# Side-chain recognition between a nanobody and a DUF6894 protein

The target is a DUF6894 domain-containing protein from Alphaproteobacteria.

Target sequence: MPYYSFDLVVGEEFKNQGGIILEDIEVASDRADQLACELSQVKPELQQRGCAVRVTDRDQNEVYRTPLDPVPAWQR

Starting nanobody, numbered sequentially along the chain: QVQLQESGGGLVQPGGSLRLSCAASGSLFYIKSMGWYRQTPGNQRELVATIFSTGYTNYADSLKGRFTISRENAENTVYLQMNSLKPEDTAIYYCKYRTLDYGRDIYEYWGQGTQVTVSS

All structures and binding outcomes described here are computed rather than measured.

## CDR3 and the target's helical face

In this binder, I106L is predicted to boost binding. Isoleucine at this CDR3 position rests against target D30, whereas leucine, in a shifted pose, meets target W74. An aromatic ring is plausibly a better partner for a hydrocarbon side chain, although the shift also brings binder K32 against W74 and binder Y56 against target R65. This variant becomes the working design.

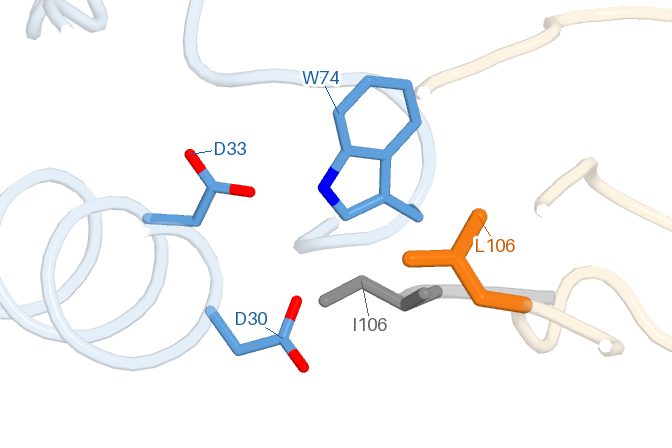
I106L beside target D30, D33 and W74, with the old side chain in gray, the new one in orange and target residues in blue. Dashes in these pictures mark polar contacts in a single prediction; the discussion ignores those that don't recur across predictions.

Given S33W/N58I/R98L, the design is expected to fall far short of the working design in binding the target. In CDR3, R98 loses its salt bridge to target D30, and in CDR2, N58 loses its contact with target I25. The binder adopts a different pose in which none of the new side chains, including W33 in CDR1, finds a lasting partner. The missing charge pair is one likely cause.

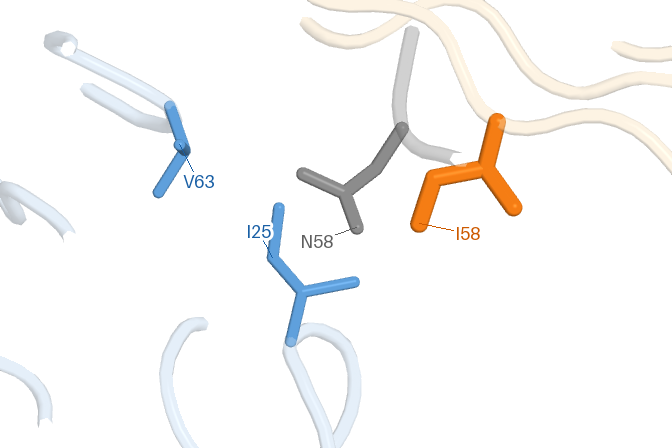
N58I with target I25 and V63.

The K32W/F52I/R104W design looks, in prediction, like a much worse binder than the working design. K32 in CDR1 had paired with target D30 and D33 and hydrogen-bonded to target S29, while F52 in CDR2 covered target I25, S29 and Y64. R104 in CDR3 only grazed target W74. The variant cannot be placed reliably, but tryptophan has no charge with which to replace lysine's salt bridges.

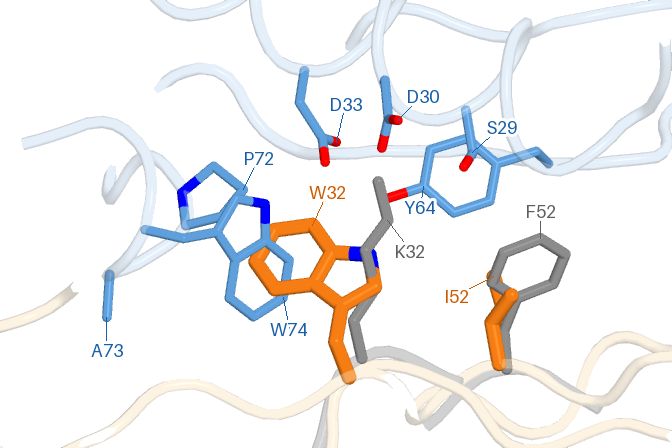
K32W/F52I laid onto the earlier design's pose, with target S29, D30, D33, Y64 and W74.

In this binder, S33L/T50R/L100I is predicted to strengthen binding. In CDR2, threonine's hydrogen bond to target E26 gives way to salt bridges from R50 to both D24 and E26. Binder L33 lies against E26, which serine scarcely reached, and I100 in CDR3 adds target D33 to its contact with W74. As the pose shifts, binder T54 gains a hydrogen bond to the backbone of target V63. Better charge matching may contribute, though no substitution is isolated. All three are carried forward.

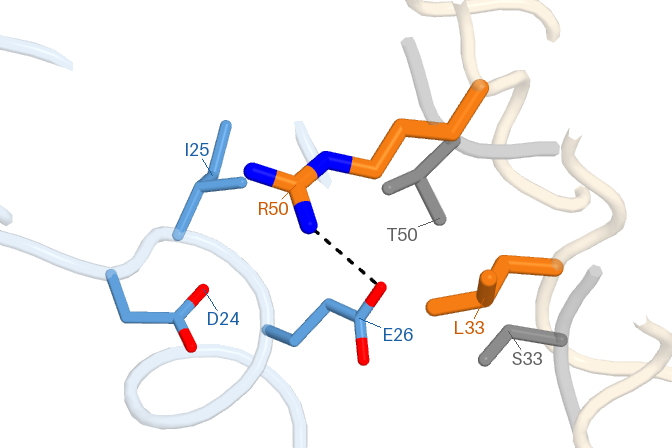
S33L/T50R with target D24, I25 and E26.

## The target's strand and the loop that follows it

Given T54S/R98P/R104N, binding is expected to fall well below that of the working design. The substitutions remove the arginine that pairs with target D30 and the one that hydrogen-bonds to target T66 and the backbone of P67 and L68. They also trim the CDR2 side chain lying on target V63 and Y64. No dependable pose emerges, and proline may additionally distort CDR3.

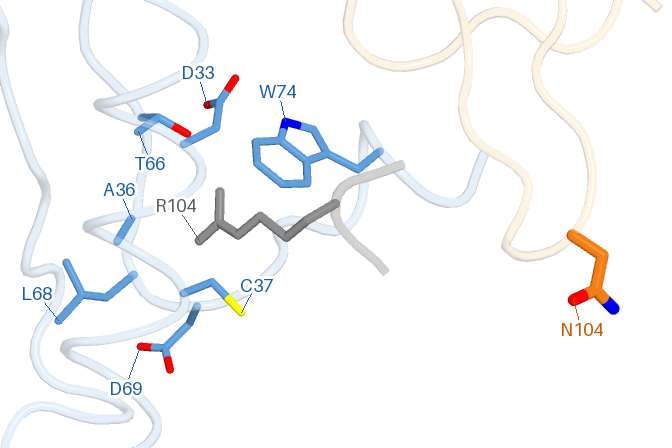
R104N laid onto the earlier design's pose, with target A36, C37, T66 and L68.

The T54V/Y102W/R104G design looks like a far weaker binder than the working design when modelled. V54 still touches target Y64 but lacks the hydroxyl that bonded to the V63 backbone. In CDR3, W102 loses tyrosine's contacts with target P70 and Q75, and G104 keeps none of arginine's hydrogen bonds. The pose shifts and binder R50 parts from target D24, suggesting that a loosened CDR3 can disturb contacts elsewhere.

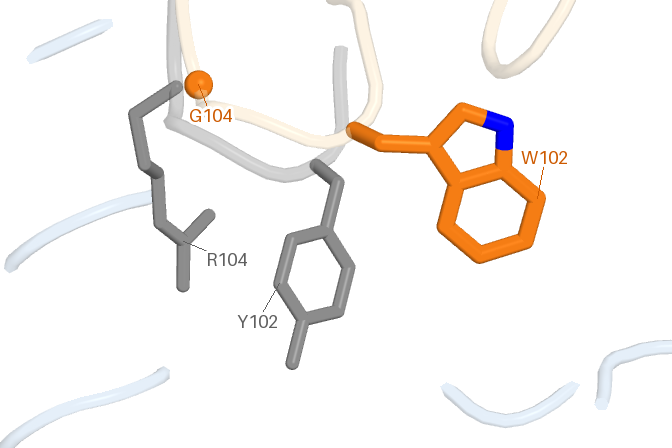
Y102W/R104G, with the old binder laid onto the new pose.

In this binder, Y30R/F52S/Y102W leaves predicted binding about the same. In CDR1, R30 exchanges tyrosine's contact with target W74 for a salt bridge to D33 and hydrogen bonds to Y64 and T66. Binder S52 trades broad aromatic packing for a hydrogen bond to the target V63 backbone, and W102 lies along target V71, P72 and Q75. Binder R50 loses its salt bridge to target E26, so gains and losses may cancel. The working design is unchanged.

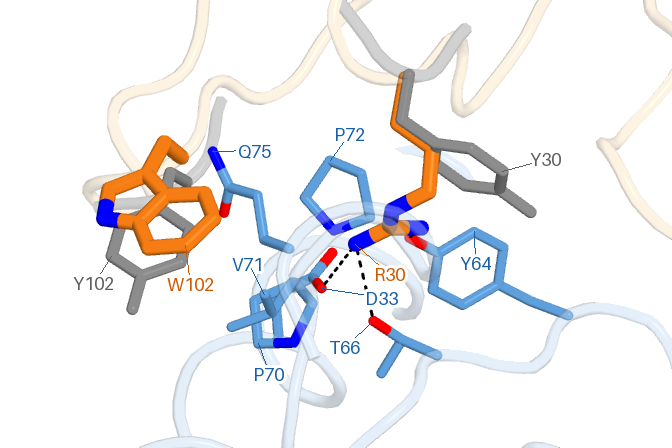
Y30R/Y102W with target D33, Y64, T66, V71, P72 and Q75.

Given L106I, the design is expected to roughly equal the working design in binding the target. Both isomers now rest against target D30. Leucine no longer has its contact with target W74, which may be why its earlier advantage disappears. The working design keeps L106.

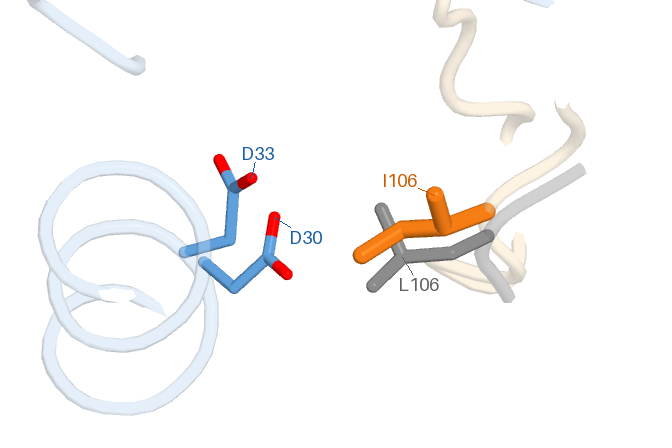
L106I with target D30 and D33.

The Y30R/F52S/L106I design looks like a better binder than the working design in the predictions. R30 again engages target D33, Y64 and T66, and now also touches P67. S52 bonds to the target V63 backbone, while I106 stays on target D30. Unlike the earlier design containing Y30R/F52S, this one retains binder Y102 and the salt bridge from R50 to target E26. Since the two differ at both binder positions 102 and 106, the gain belongs to the combination, which becomes the working design.

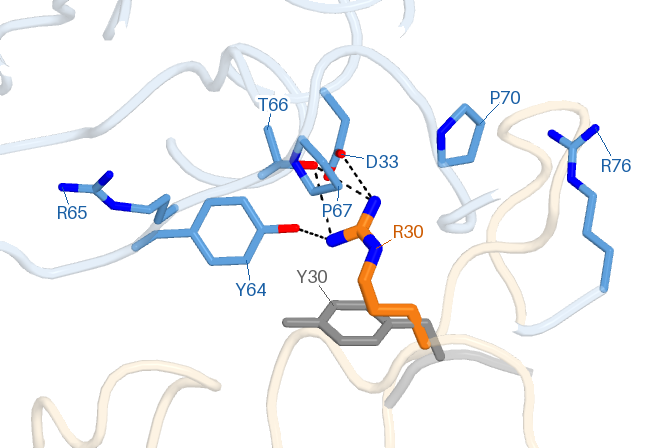
Y30R with target D33, Y64, T66 and P67.

## CDR2 between helix and strand

In this binder, T54V/N58D is computed to improve binding. V54 gives up threonine's hydrogen bonds to the backbone of target E62 and V63 and instead nestles against E62, V63 and Y64. D58 only brushes target I25, where asparagine had no persistent contact. Nonpolar packing appears to suit this strand, although the added charge could also matter. The result suggests that valine was not the main fault in T54V/Y102W/R104G. Both T54V and N58D join the working design.

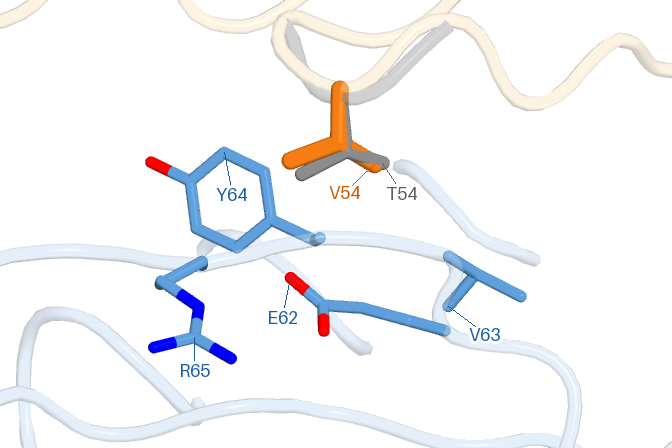
T54V with target E62, V63, Y64 and R65.

Given L28E/R50L/S53F, the design is expected to bind far less well than the working design. L50 forfeits the salt bridge to target D24 and hardly reaches I25. Nearby in CDR2, F53 makes fuller contact with target Y64 and R65 than serine did, while E28 in CDR1 merely skims target W74. Removing a positive charge and adding a negative one probably suits this acidic target poorly, whatever the extra packing provides.

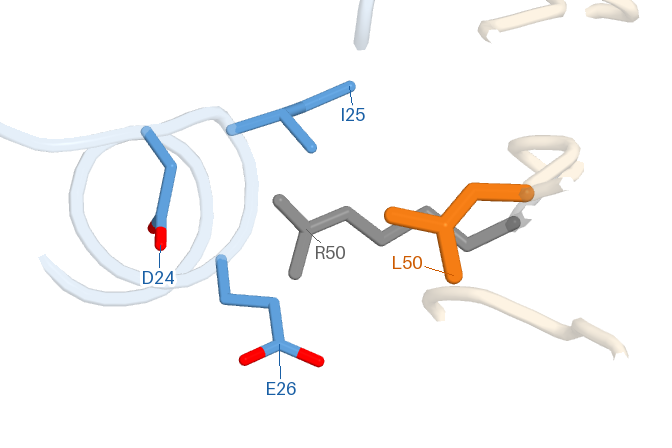
R50L with target D24, I25 and E26.

The modelled L33V/V54A/Y56S design looks like a worse binder than the working design. All three side chains shrink. V33 preserves the contacts with target I25 and E26, but A54 loses target E62 and Y64, and S56 loses target I25. Both CDR2 residues are left touching only target V63, so thinner coverage of this patch is the likely cost.

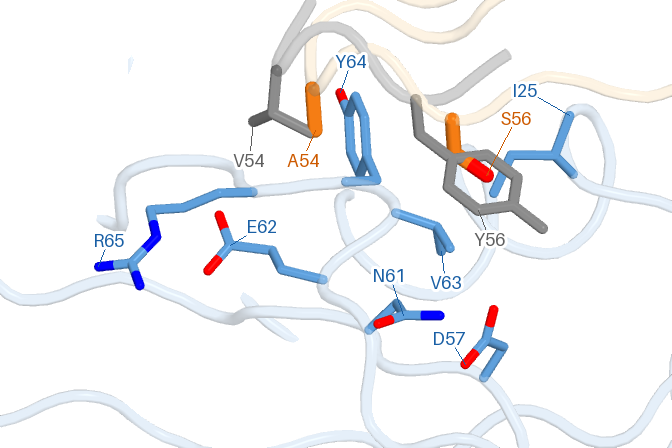
V54A/Y56S with target I25, E62, V63 and Y64.

## CDR1 and its surroundings

In this binder, R30F is predicted to reduce binding. Phenylalanine leans on target Y64 and R76, but cannot reproduce the salt bridge to target D33 or the hydrogen bonds to Y64 and T66. Because this substitution stands alone, it gives direct support to the inference that arginine's polar network is worth more here than an aromatic surface.

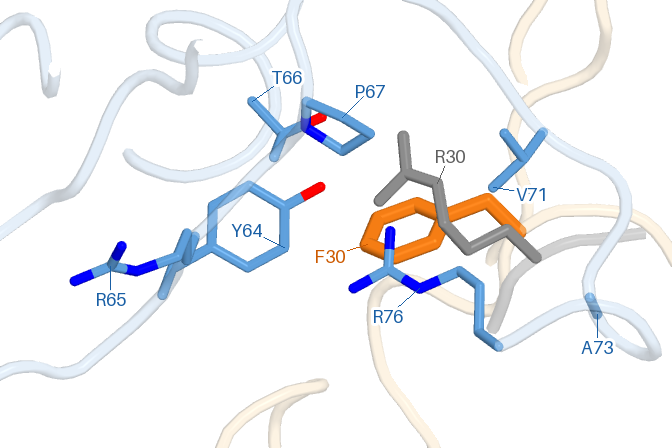
R30F with target Y64, T66, P67 and R76.

Given F29Y, binding is expected to be about level with the working design. Binder F29 has no regular partner, whereas tyrosine reaches target P70 and V71 and hydrogen-bonds to the V71 backbone. Its neighbor R30, however, loses a hydrogen bond to target Y64, which may offset the new loop contacts. The substitution is not kept.

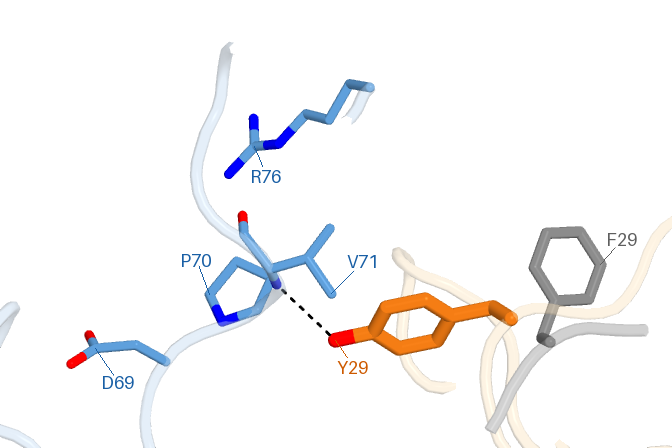
F29Y with target D69, P70, V71 and R76.

## Along the acidic helical face

The R50L/Y56L design looks, by computation, like a much poorer binder than the working design. R50 had paired with target D24 and touched I25, while Y56 spanned target I25 and V63. With no trustworthy pose, the leucines' contacts are unknown. Both designs containing R50L suffer large predicted losses, which implicates the missing arginine without isolating it.

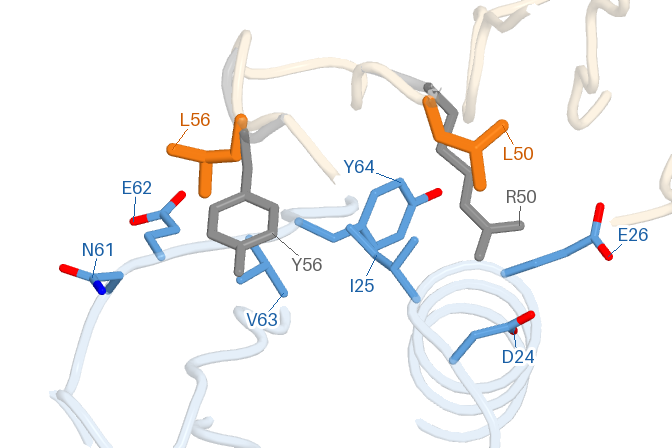
R50L/Y56L laid onto the earlier design's pose, with target D24, I25, E26 and V63.

In this binder, L33T/R104N/I106L sharply reduces predicted binding. T33 loses leucine's hold on target I25 and E26. R104 had lain against target A36 and C37 and bonded to the L68 backbone, but the shorter asparagine only just reaches C37. In the shifted pose, L106 moves to target Q34, and binder R30 and K32 both lose their hydrogen bonds to target Y64. Shortening side chains at separate parts of the helical face may unseat the binder.

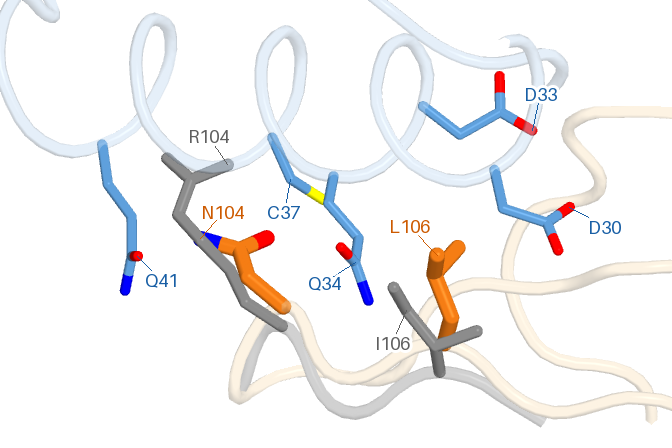
R104N/I106L with target D30, Q34 and C37, the old binder laid onto the new pose.

Given L28G/L33V, the design is expected to bind about as well as the working design. Neither residue at binder position 28 engages the target consistently. V33 keeps target E26 but loses I25, and binder R98 loses its salt bridge to E26, so the contacts alone do not explain the tolerance. The result hints that the CDR2 substitutions caused the loss in L33V/V54A/Y56S. Neither L28G nor L33V is carried forward.

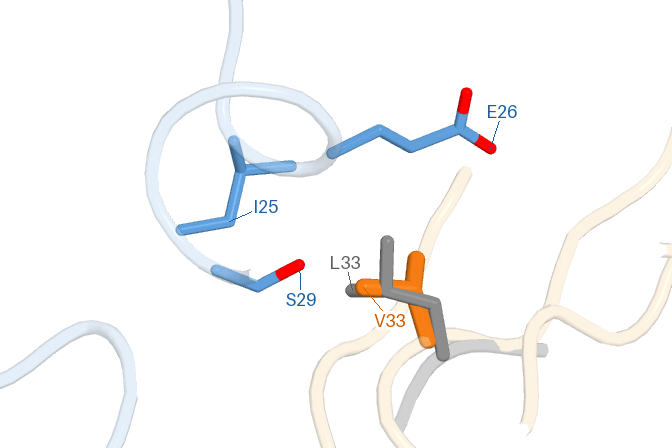
L33V with target I25, E26 and S29.

## The interface as a whole

The best design overall carries Y30R/S33L/T50R/F52S/T54V/N58D/L100I, with position 106 back at its original isoleucine. It is predicted to bind far better than the starting nanobody, and its interface is modelled with confidence.

Final sequence: QVQLQESGGGLVQPGGSLRLSCAASGSLFRIKLMGWYRQTPGNQRELVARISSVGYTDYADSLKGRFTISRENAENTVYLQMNSLKPEDTAIYYCKYRTIDYGRDIYEYWGQGTQVTVSS

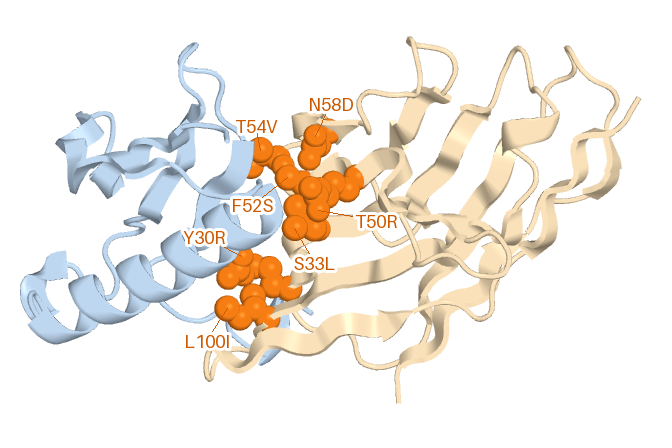
The final complex, with the target in pale blue, the binder in pale orange and side chains that differ from the start as orange spheres.

The predictions favor long, positively charged side chains facing the target's acidic residues. Binder R30 pairs with target D33, K32 with D30 and D33, R50 with D24, K96 with E26, and R98 with E26 and D30. Binder R104 reaches target A36, C37 and the L68 backbone. Of these, only R30 is tested alone, but every design that replaces K32, R50, R98 or R104 is predicted to be far worse.

Beside these charges, the predictions favor nonpolar cover for target I25, V63 and Y64: leucine or valine at binder position 33, valine at 54 and tyrosine at 56. A small serine at binder position 52 can bond to the target's strand backbone, while I100, Y102 and I106 complete the CDR3 surface. Binder positions 28 and 29 tolerate some change, and the choice of leucine or isoleucine at 106 depends on context. The changes to avoid, on these predictions, are exchanging the basic side chains for neutral ones and shrinking positions 54 and 56 together.